The target is the bacterial FAD assembly factor SdhE.

Target sequence: MTTEAELNRLKWQCRRGMLELDLFLQNFLEGSYNKLPQKDQGLFAELLSNTDQDLYAWLTGQEEPSNEAFKRMVKLIRQQPKTIF

Starting antibody Fv, numbered sequentially along each chain: VH: EVQLQESGPSLVKPSQTLSLTCSVTGDSVTFFQLSWIRKFPGNKLEYMGYINFDGSTFYHPSLKSRISITRDTSKNQYYLQLNSVTTEDTATYYCARNLGKYWGQGTSVTVSS VL: DIVLTQSPATLSVTPGDSVSLSCRASQSVDNNLHWYQQKSHESPRLLIKYATRLLSGIPSRFSGSGSGTDFTLSINSVETEDFGMYFCQQVYNKSRTFGGGTKLEIK

Predicted starting complex, target first:
Amino acid sequence: MTTEAELNRLKWQCRRGMLELDLFLQNFLEGSYNKLPQKDQGLFAELLSNTDQDLYAWLTGQEEPSNEAFKRMVKLIRQQPKTIF
Amino acid sequence: EVQLQESGPSLVKPSQTLSLTCSVTGDSVTFFQLSWIRKFPGNKLEYMGYINFDGSTFYHPSLKSRISITRDTSKNQYYLQLNSVTTEDTATYYCARNLGKYWGQGTSVTVSS
Amino acid sequence: DIVLTQSPATLSVTPGDSVSLSCRASQSVDNNLHWYQQKSHESPRLLIKYATRLLSGIPSRFSGSGSGTDFTLSINSVETEDFGMYFCQQVYNKSRTFGGGTKLEIK
Repeated sequence: MTTEAELNRLKWQCRRGMLELDLFLQNFLEGSYNKLPQKDQGLFAELLSNTDQDLYAWLTGQEEPSNEAFKRMVKLIRQQPKTIF
Repeated sequence: EVQLQESGPSLVKPSQTLSLTCSVTGDSVTFFQLSWIRKFPGNKLEYMGYINFDGSTFYHPSLKSRISITRDTSKNQYYLQLNSVTTEDTATYYCARNLGKYWGQGTSVTVSS
Repeated sequence: DIVLTQSPATLSVTPGDSVSLSCRASQSVDNNLHWYQQKSHESPRLLIKYATRLLSGIPSRFSGSGSGTDFTLSINSVETEDFGMYFCQQVYNKSRTFGGGTKLEIK
């Protein structure tokens, strides 16, 4: 179970300063993260250690992670319904 | 591994429509962006456009009135249509993915009467 | 539109030489510049992404440098397998323009 301290760290890590990237990450954290198996919760946290440029390119579909677990996680994040701003 | 293969006619007459297929194996066509690129005689490359996972497209402005990129998710295939071709459209056509990491083998197309 | 100018058009070298290939953009593309190799009868091969990031499986004798408008692909100690065409591509905007290419040939 994710602790409050861990959730606050993830919230901070999802703020990259890029509007489109932040929307992908924050919507997923708010809408789907807590429903993930613990293994996949760890995978999401590991994904956030990648650069903003890589995350943006992956989540917008331009590039693909070479790590197959990250490829699966990226697909999950994109399936989250977008919040209209 | 993702593999890409282009197919289609090698000869097209001027004013006709060029239609090419890119077949994808190793992953679904719906998850990542697919691009079309062509190489002219004389070794010049032109980026033609893409279709993204959500179906949105971009077309190079010089081609926008003539080009269409579509897909069939049930067949794991992408399609290029180029209308009203001229001899200037003679080129080797490639599909590519992952912003240039994966390329098909290319298919040579000659436009001639 | 963004124009990429590659120079020289042809570079003739002996195996073992070290070389630098230039790509100049008509406006800043930050680090959004990729390098490709294309040998005769083959598809292009991505060597370097984002100006400096060498792809897995590409020999370490290849390196990229530059940002903004002025970019360089360097090959330290050219090997016979390195001869062929080299292209830069900007990925800054959706047009994703290629440079005109440099032919690396045996002297």

Every structure and outcome here was computed, and none was measured in an assay.

The first mutant combined heavy-chain N52H with light-chain R53K. Asn52 had hydrogen-bonded to the backbone of target Thr60, and Arg53 had formed a salt bridge with target Asp54. Predicted binding was greatly weakened relative to the starting design, which was kept. The mutant could not be placed reliably on the target. Histidine is bulkier than asparagine and lysine is shorter than arginine, so either swap may have disturbed a polar contact that depended on geometry.

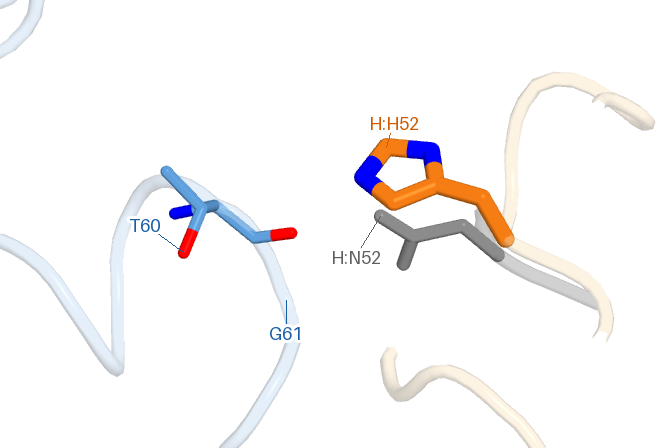
Heavy-chain N52H laid onto the earlier pose near target Thr60 and Gly61, with the old side chain gray, the new one orange and target residues blue. Here and below, any dashes link polar atoms that lie close in one sampled model; a bond that most other predictions lack is treated as absent in the text.

The next mutant was heavy-chain F32D/T57Q/N98D. Phe32 had packed against target Gly61, Glu63, Glu64, Pro65 and Lys71. Asn98 had lain against the same glutamates and hydrogen-bonded to the Glu64 backbone, while Thr57 had no lasting contact. With these swaps, the binder was predicted to grip the target far worse, and no dependable pose emerged. New carboxylates beside an acidic target loop would plausibly be repelled.

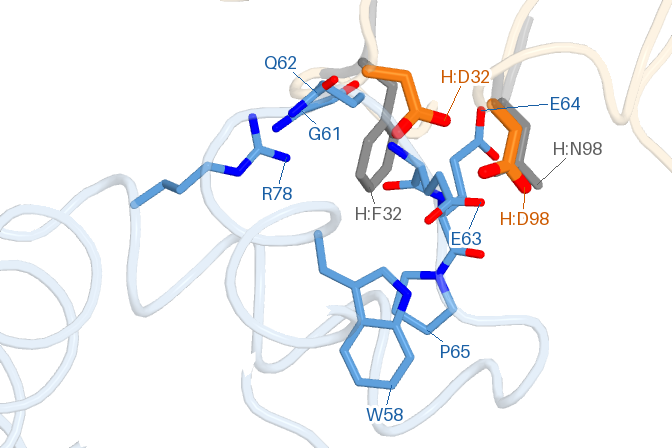
Heavy-chain F32D/N98D laid onto the earlier pose beside target Gly61 to Pro65.

Heavy-chain F32Y was then paired with light-chain N31D. Phe32 had rested on that acidic loop, and Asn31 had hydrogen-bonded to target Gln53. Introducing the pair gave looser predicted binding and left the pose uncertain. The added hydroxyl may have fitted poorly, or the aspartate may have been unwelcome near target Asp52 and Asp54.

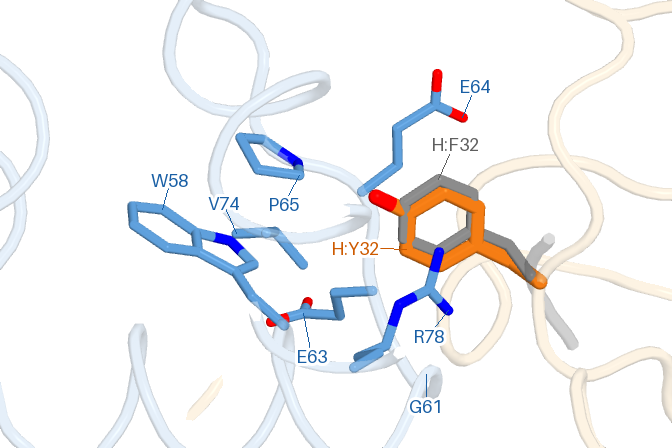
Heavy-chain F32Y with target Trp58, Gly61, Glu63, Glu64 and Pro65.

Heavy-chain D27Y/N98H replaced Asp27, which had formed salt bridges with target Lys71 and Lys75 despite lying near Glu64, and Asn98, which had bonded to that glutamate's backbone. Here the swaps sharply lowered predicted binding. No trustworthy pose was available to show whether the lost charge or a ring crowding the loop was responsible.

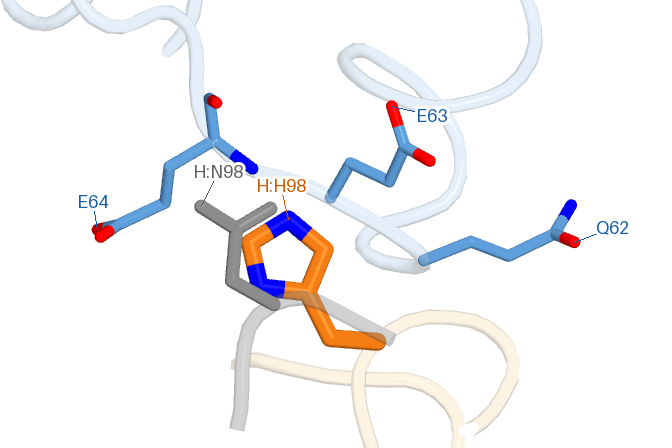
Heavy-chain N98H beside target Gln62, Glu63 and Glu64.

Another mutant joined heavy-chain F32K/R97E to light-chain R53H. Phe32 had supplied packing, while Arg97 and Arg53 had paired with target Glu64 and Asp54, respectively. The prediction was for much weaker binding than in the best design so far, still the starting one. The pose was unresolved, but trading arginines for a glutamate and a mostly neutral histidine probably spoiled the charge match with the target.

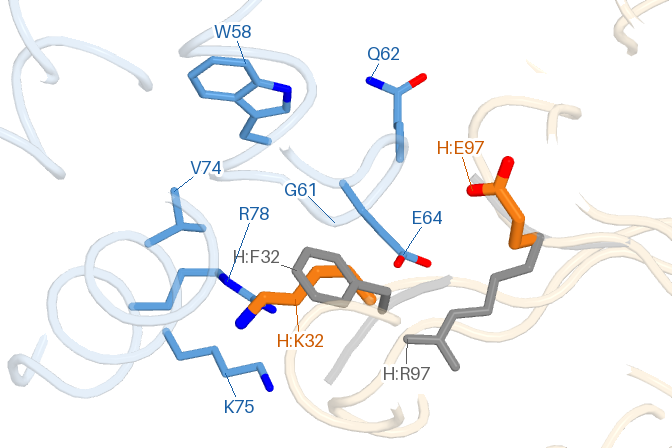
Heavy-chain F32K/R97E laid onto the earlier pose near target Trp58, Gly61, Gln62 and Glu64.

Light-chain N32W/Y92K changed Asn32, which had only grazed target Gln53, and Tyr92, which had no stable contact. With these swaps, the binder was predicted to grip the target better, and it became the best design so far. Trp32 packed against target Met18, Gln53 and Tyr56, whereas Lys92 found no regular partner. The large indole probably covered surface that asparagine had left open, although the swaps were not tested separately. In the heavy chain, Phe31 gained packing on target Glu64 and Arg78, and Gln33 bonded to the backbone of target Thr60. Heavy-chain Asp27 lost its salt bridges but also moved clear of Glu64.

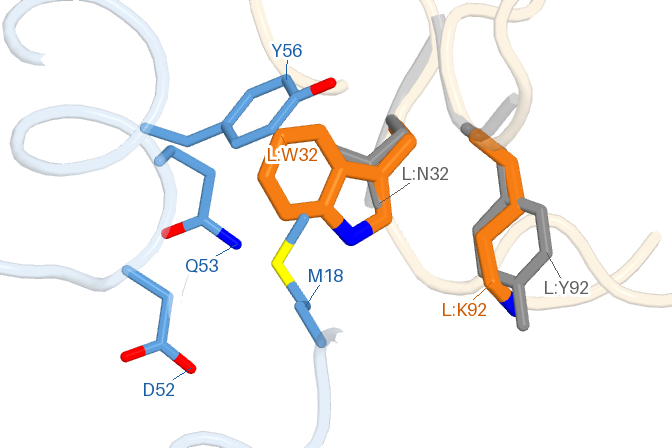
Light-chain N32W/Y92K, with the old binder laid onto the new pose, near target Met18, Asp52, Gln53 and Tyr56.

On this new background came heavy-chain F31R/F53L/L99Y with light-chain K94R. Phe31 had touched target Glu64 and Arg78, Phe53 had packed on target Thr60, Gly61 and Arg78, and Leu99 had lain against target Gln62 and Glu63. Lys94 had formed a salt bridge with target Glu20. Introducing these swaps gave far looser predicted binding, with no credible pose. Possible causes included a positive charge beside Arg78, the loss of a flat ring at position 53 and excess bulk at 99.

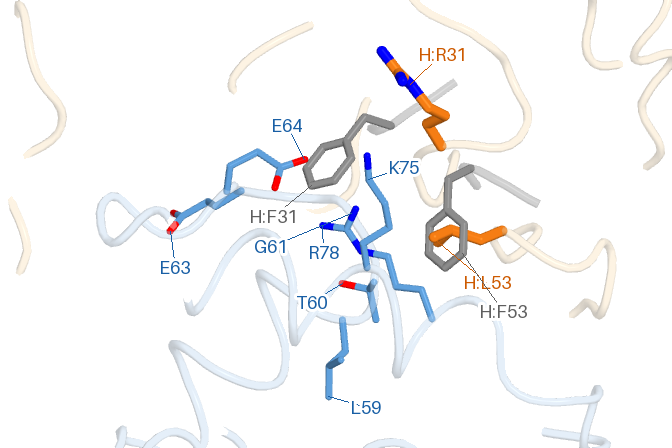
Heavy-chain F31R/F53L with target Leu59 to Gly61, Glu63, Glu64 and Arg78.

Heavy-chain F53Y/N98G/L99I revisited Phe53, over target Thr60, Gly61 and Arg78, and Leu99, against target Gln62 and Glu63. Asn98 by then only brushed the loop. Here the swaps raised predicted binding, and all were carried forward. Tyr53 kept the ring's packing and added a hydrogen bond to the backbone of target Leu59. Ile99 packed on Glu63 and made a backbone-to-backbone hydrogen bond with Gln62, while Gly98 scarcely touched the target. The new hydroxyl and a closer backbone fit may have outweighed packing lost by heavy-chain Phe31 and Phe32.

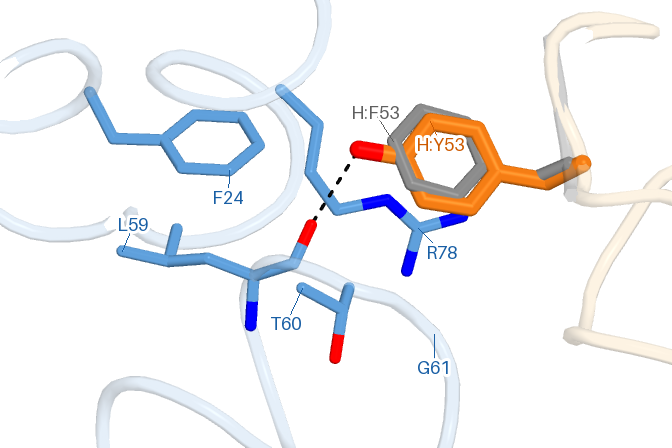
Heavy-chain F53Y with target Phe24, Leu59, Thr60, Gly61 and Arg78.

Heavy-chain F32M/N52S was next combined with light-chain R96K. Phe32 had packed on target Glu64, Asn52 had bonded to the backbone of target Thr60, and Arg96 had made slight contact with target Gln62. Predicted binding was weakened relative to the best design so far. Met32 lay against target Gly61 to Glu63 and Lys96 hydrogen-bonded to Gln62, but the shorter Ser52 hardly reached Thr60. Heavy-chain Phe31, Gln33 and Tyr53 also lost hydrogen bonds, to target Arg78, Thr60 and Leu59 respectively, suggesting that the heavy chain had slipped from its seat.

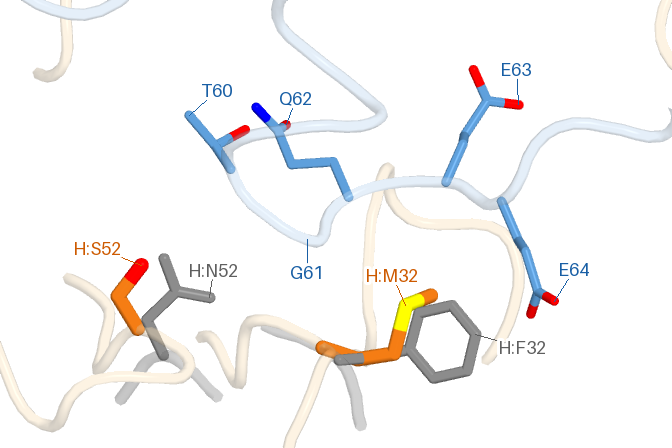
Heavy-chain F32M/N52S beside target Thr60 to Glu64.

Light-chain N31Q/W32L/Y50K altered the residues around target Gln53. Asn31 had hydrogen-bonded to it, Tyr50 had packed on it, and Trp32 had covered it along with target Met18 and Tyr56. With these swaps, the binder was predicted to grip the target far worse, and its position became uncertain. Leucine and lysine probably could not replace the broad faces of the aromatic rings.

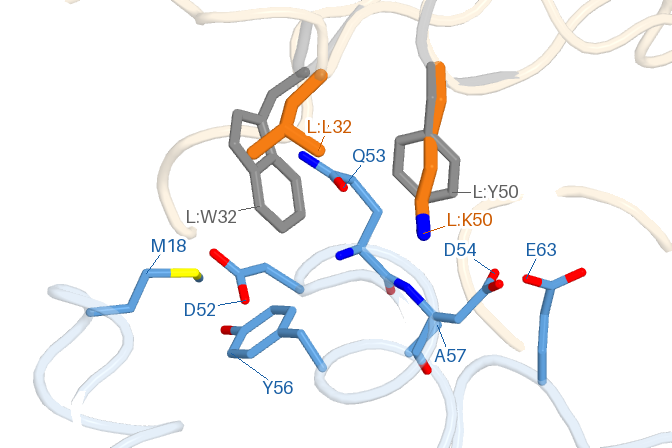
Light-chain W32L/Y50K laid onto the earlier pose near target Met18, Gln53, Asp54, Tyr56 and Glu63.

Heavy-chain F32L/G98A and light-chain Y50F followed. Phe32 had packed on target Glu64, Gly98 had skimmed target Gly61 and Gln62, and Tyr50 had rested on target Gln53. Introducing these swaps gave looser predicted binding. Phe50 still packed on Gln53, Ala98 barely met Gln62, and Leu32 touched Gly61 and Glu63 instead of Glu64. Heavy-chain Ile99 gained packing on Gln62, but light-chain Lys94 lost its salt bridge with target Glu20. A small shift across the interface may have mattered more than any local change.

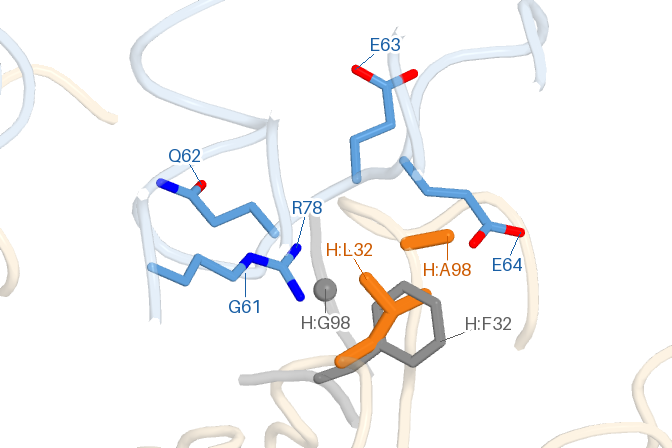
Heavy-chain F32L/G98A with target Gly61 to Glu64 and Arg78.

The next mutant carried heavy-chain F32M/Y53R/I99F and light-chain Y50H. Phe32 and Ile99 had held the target's acidic loop, Tyr53 had bonded to target Leu59 and packed on target Arg78, and Tyr50 had touched target Gln53. Here the swaps greatly lowered predicted binding, and no convincing pose was found. An arginine facing Arg78 and another ring at heavy-chain position 99 were plausible liabilities.

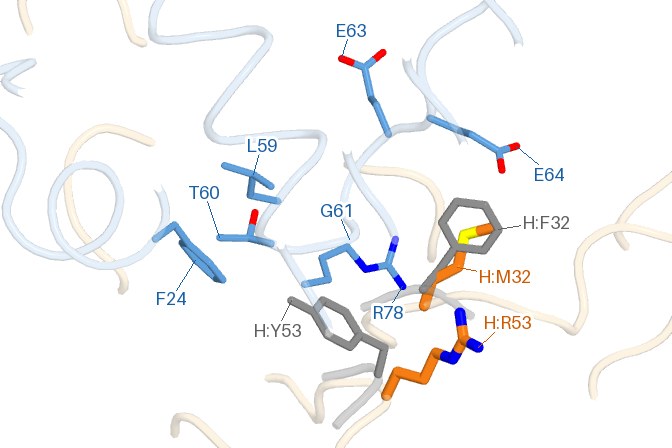
Heavy-chain F32M/Y53R laid onto the earlier pose near target Leu59 to Gly61, Glu64 and Arg78.

Heavy-chain F31Y was then joined to light-chain Y50Q/R53Y. Phe31 had made a backbone hydrogen bond to target Arg78, Tyr50 had packed on target Gln53, and Arg53 had paired with target Asp54. Predicted binding was much weaker than for the best design so far. The pose was too uncertain to read, but the light chain had given up both a ring and a complementary charge, which likely hurt.

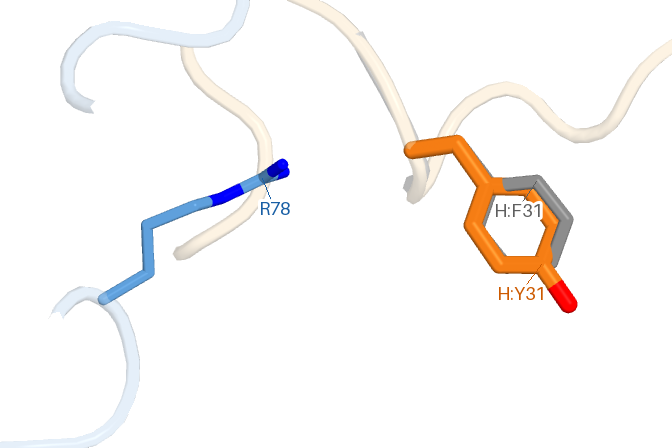
Heavy-chain F31Y beside target Arg78.

Heavy-chain F31D/L34W was combined with light-chain N31S/R96K. Phe31 had bonded through its backbone to target Arg78, and Leu34 had no persistent contact. Asn31 had hydrogen-bonded to target Gln53, and Arg96 had grazed target Gln62. With these swaps, the binder was predicted to grip the target better, and it became the best design so far. Asp31 kept the backbone bond and Lys96 hydrogen-bonded to Gln62. Trp34 made no steady contact, Ser31 only brushed Gln53, and heavy-chain Gln33 lost its bond to target Thr60. A negative charge near Arg78 may have helped, as may Lys96, although R96K had also appeared in a weaker mutant. The contacts did not fully explain the gain.

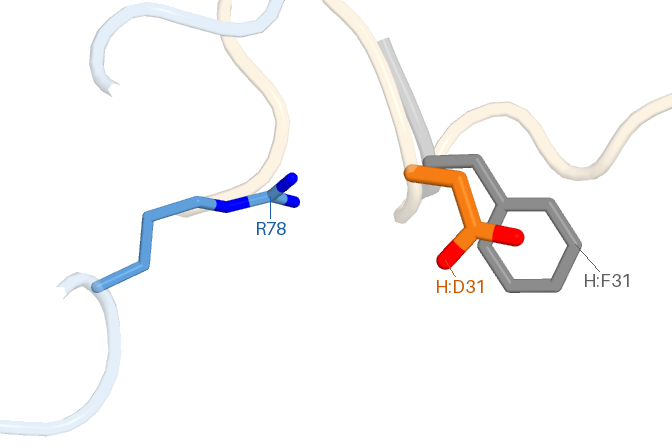
Heavy-chain F31D beside target Arg78.

From there, heavy-chain G98R/I99Y was tried with light-chain K96R. Gly98 had lightly touched the target loop, Ile99 had packed on target Glu63 and bonded backbone to backbone with target Gln62, and Lys96 had also hydrogen-bonded to Gln62. Introducing these swaps gave far looser predicted binding. Arg98 packed along the loop and formed a salt bridge with target Glu64, and Tyr99 packed on and hydrogen-bonded to Gln62. Heavy-chain Asp31 and Gln33 gained bonds to target Lys75 and Thr60. However, the backbone pairing at position 99 vanished, Arg96 barely reached Gln62, and light-chain Lys94 lost target Glu20. The larger side chains may have bought new contacts at the expense of overall fit.

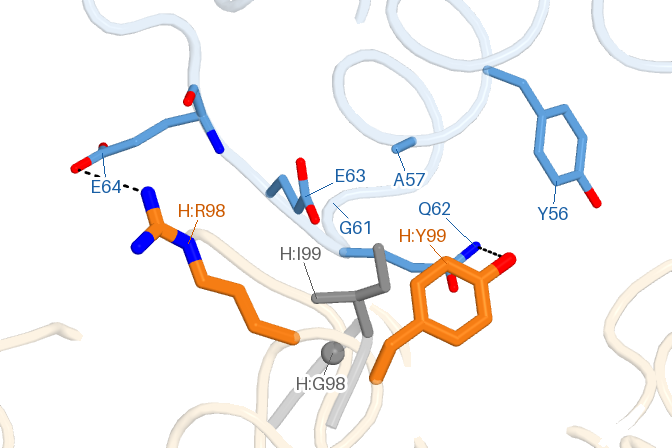
Heavy-chain G98R/I99Y with target Tyr56, Ala57 and Gly61 to Glu64.

Heavy-chain Y53F with light-chain K94P removed the hydroxyl that had bonded to the backbone of target Leu59 and the charge that had paired with target Glu20. Here the swaps lowered predicted binding. Phe53 kept its packing but lost the hydrogen bond, and Pro94 made no lasting contact. Light-chain Arg53 gained a hydrogen bond to target Gln53, which apparently did not make up for these losses.

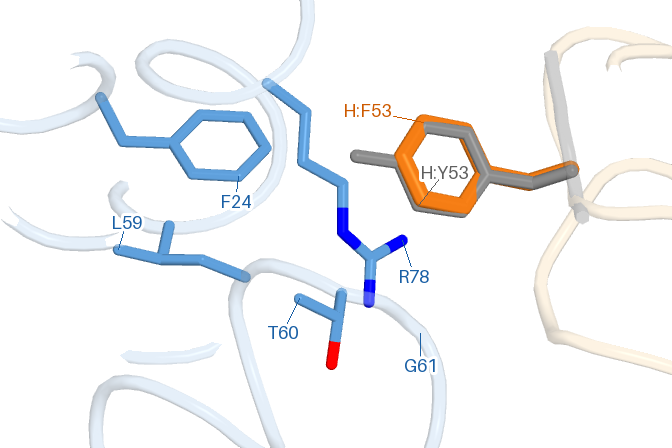
Heavy-chain Y53F with target Phe24, Leu59, Thr60, Gly61 and Arg78.

The best design overall carried heavy-chain F31D/L34W/F53Y/N98G/L99I and light-chain N31S/N32W/Y92K/R96K. It was predicted to bind far better than the starting design, with a confidently modelled interface.

Final sequence: VH: EVQLQESGPSLVKPSQTLSLTCSVTGDSVTDFQWSWIRKFPGNKLEYMGYINYDGSTFYHPSLKSRISITRDTSKNQYYLQLNSVTTEDTATYYCARGIGKYWGQGTSVTVSS VL: DIVLTQSPATLSVTPGDSVSLSCRASQSVDSWLHWYQQKSHESPRLLIKYATRLLSGIPSRFSGSGSGTDFTLSINSVETEDFGMYFCQQVKNKSKTFGGGTKLEIK

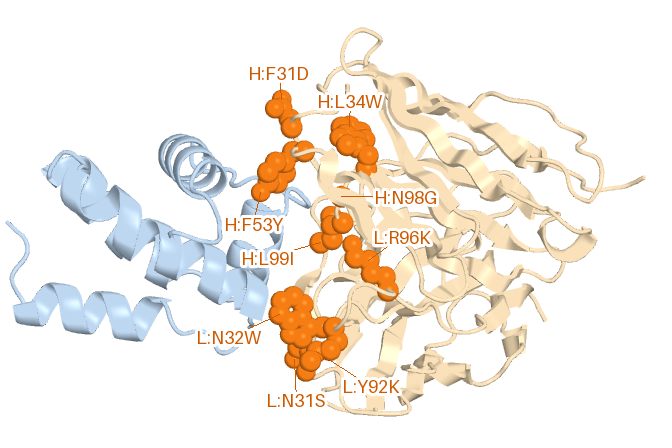
The whole final complex, with the target pale blue, the binder pale orange and side chains that differ from the start shown as orange spheres.

The predictions favored a heavy chain fitted closely to the target backbone from Leu59 to Gln62. Tyr53 bonded to Leu59 while packing on Thr60, Gly61 and Arg78, Asn52 bonded to Thr60, and the backbones of Gln33 and Ile99 paired with Gly61 and Gln62. The preferred heavy chain also had phenylalanine at 32 against target Glu64, aspartate at 31 near target Arg78, glycine at 98 and an aliphatic residue at 99.

In the light chain, the predictions favored aromatic rings, with Trp32 over target Met18, Gln53 and Tyr56, and Tyr50 on Gln53. They also favored basic side chains, with Lys49, Arg53 and Lys94 meeting target Glu63, Asp54 and Glu20, and Lys96 hydrogen-bonding to target Gln62.

Changes to avoid, by these predictions, included new acids beside the target's acidic loop, arginines facing its Arg78, rings at heavy-chain position 99, and replacement of heavy-chain Phe32 or Asn52 or light-chain Tyr50 or Arg53. Because every mutant combined swaps, each of these preferences remains an inference.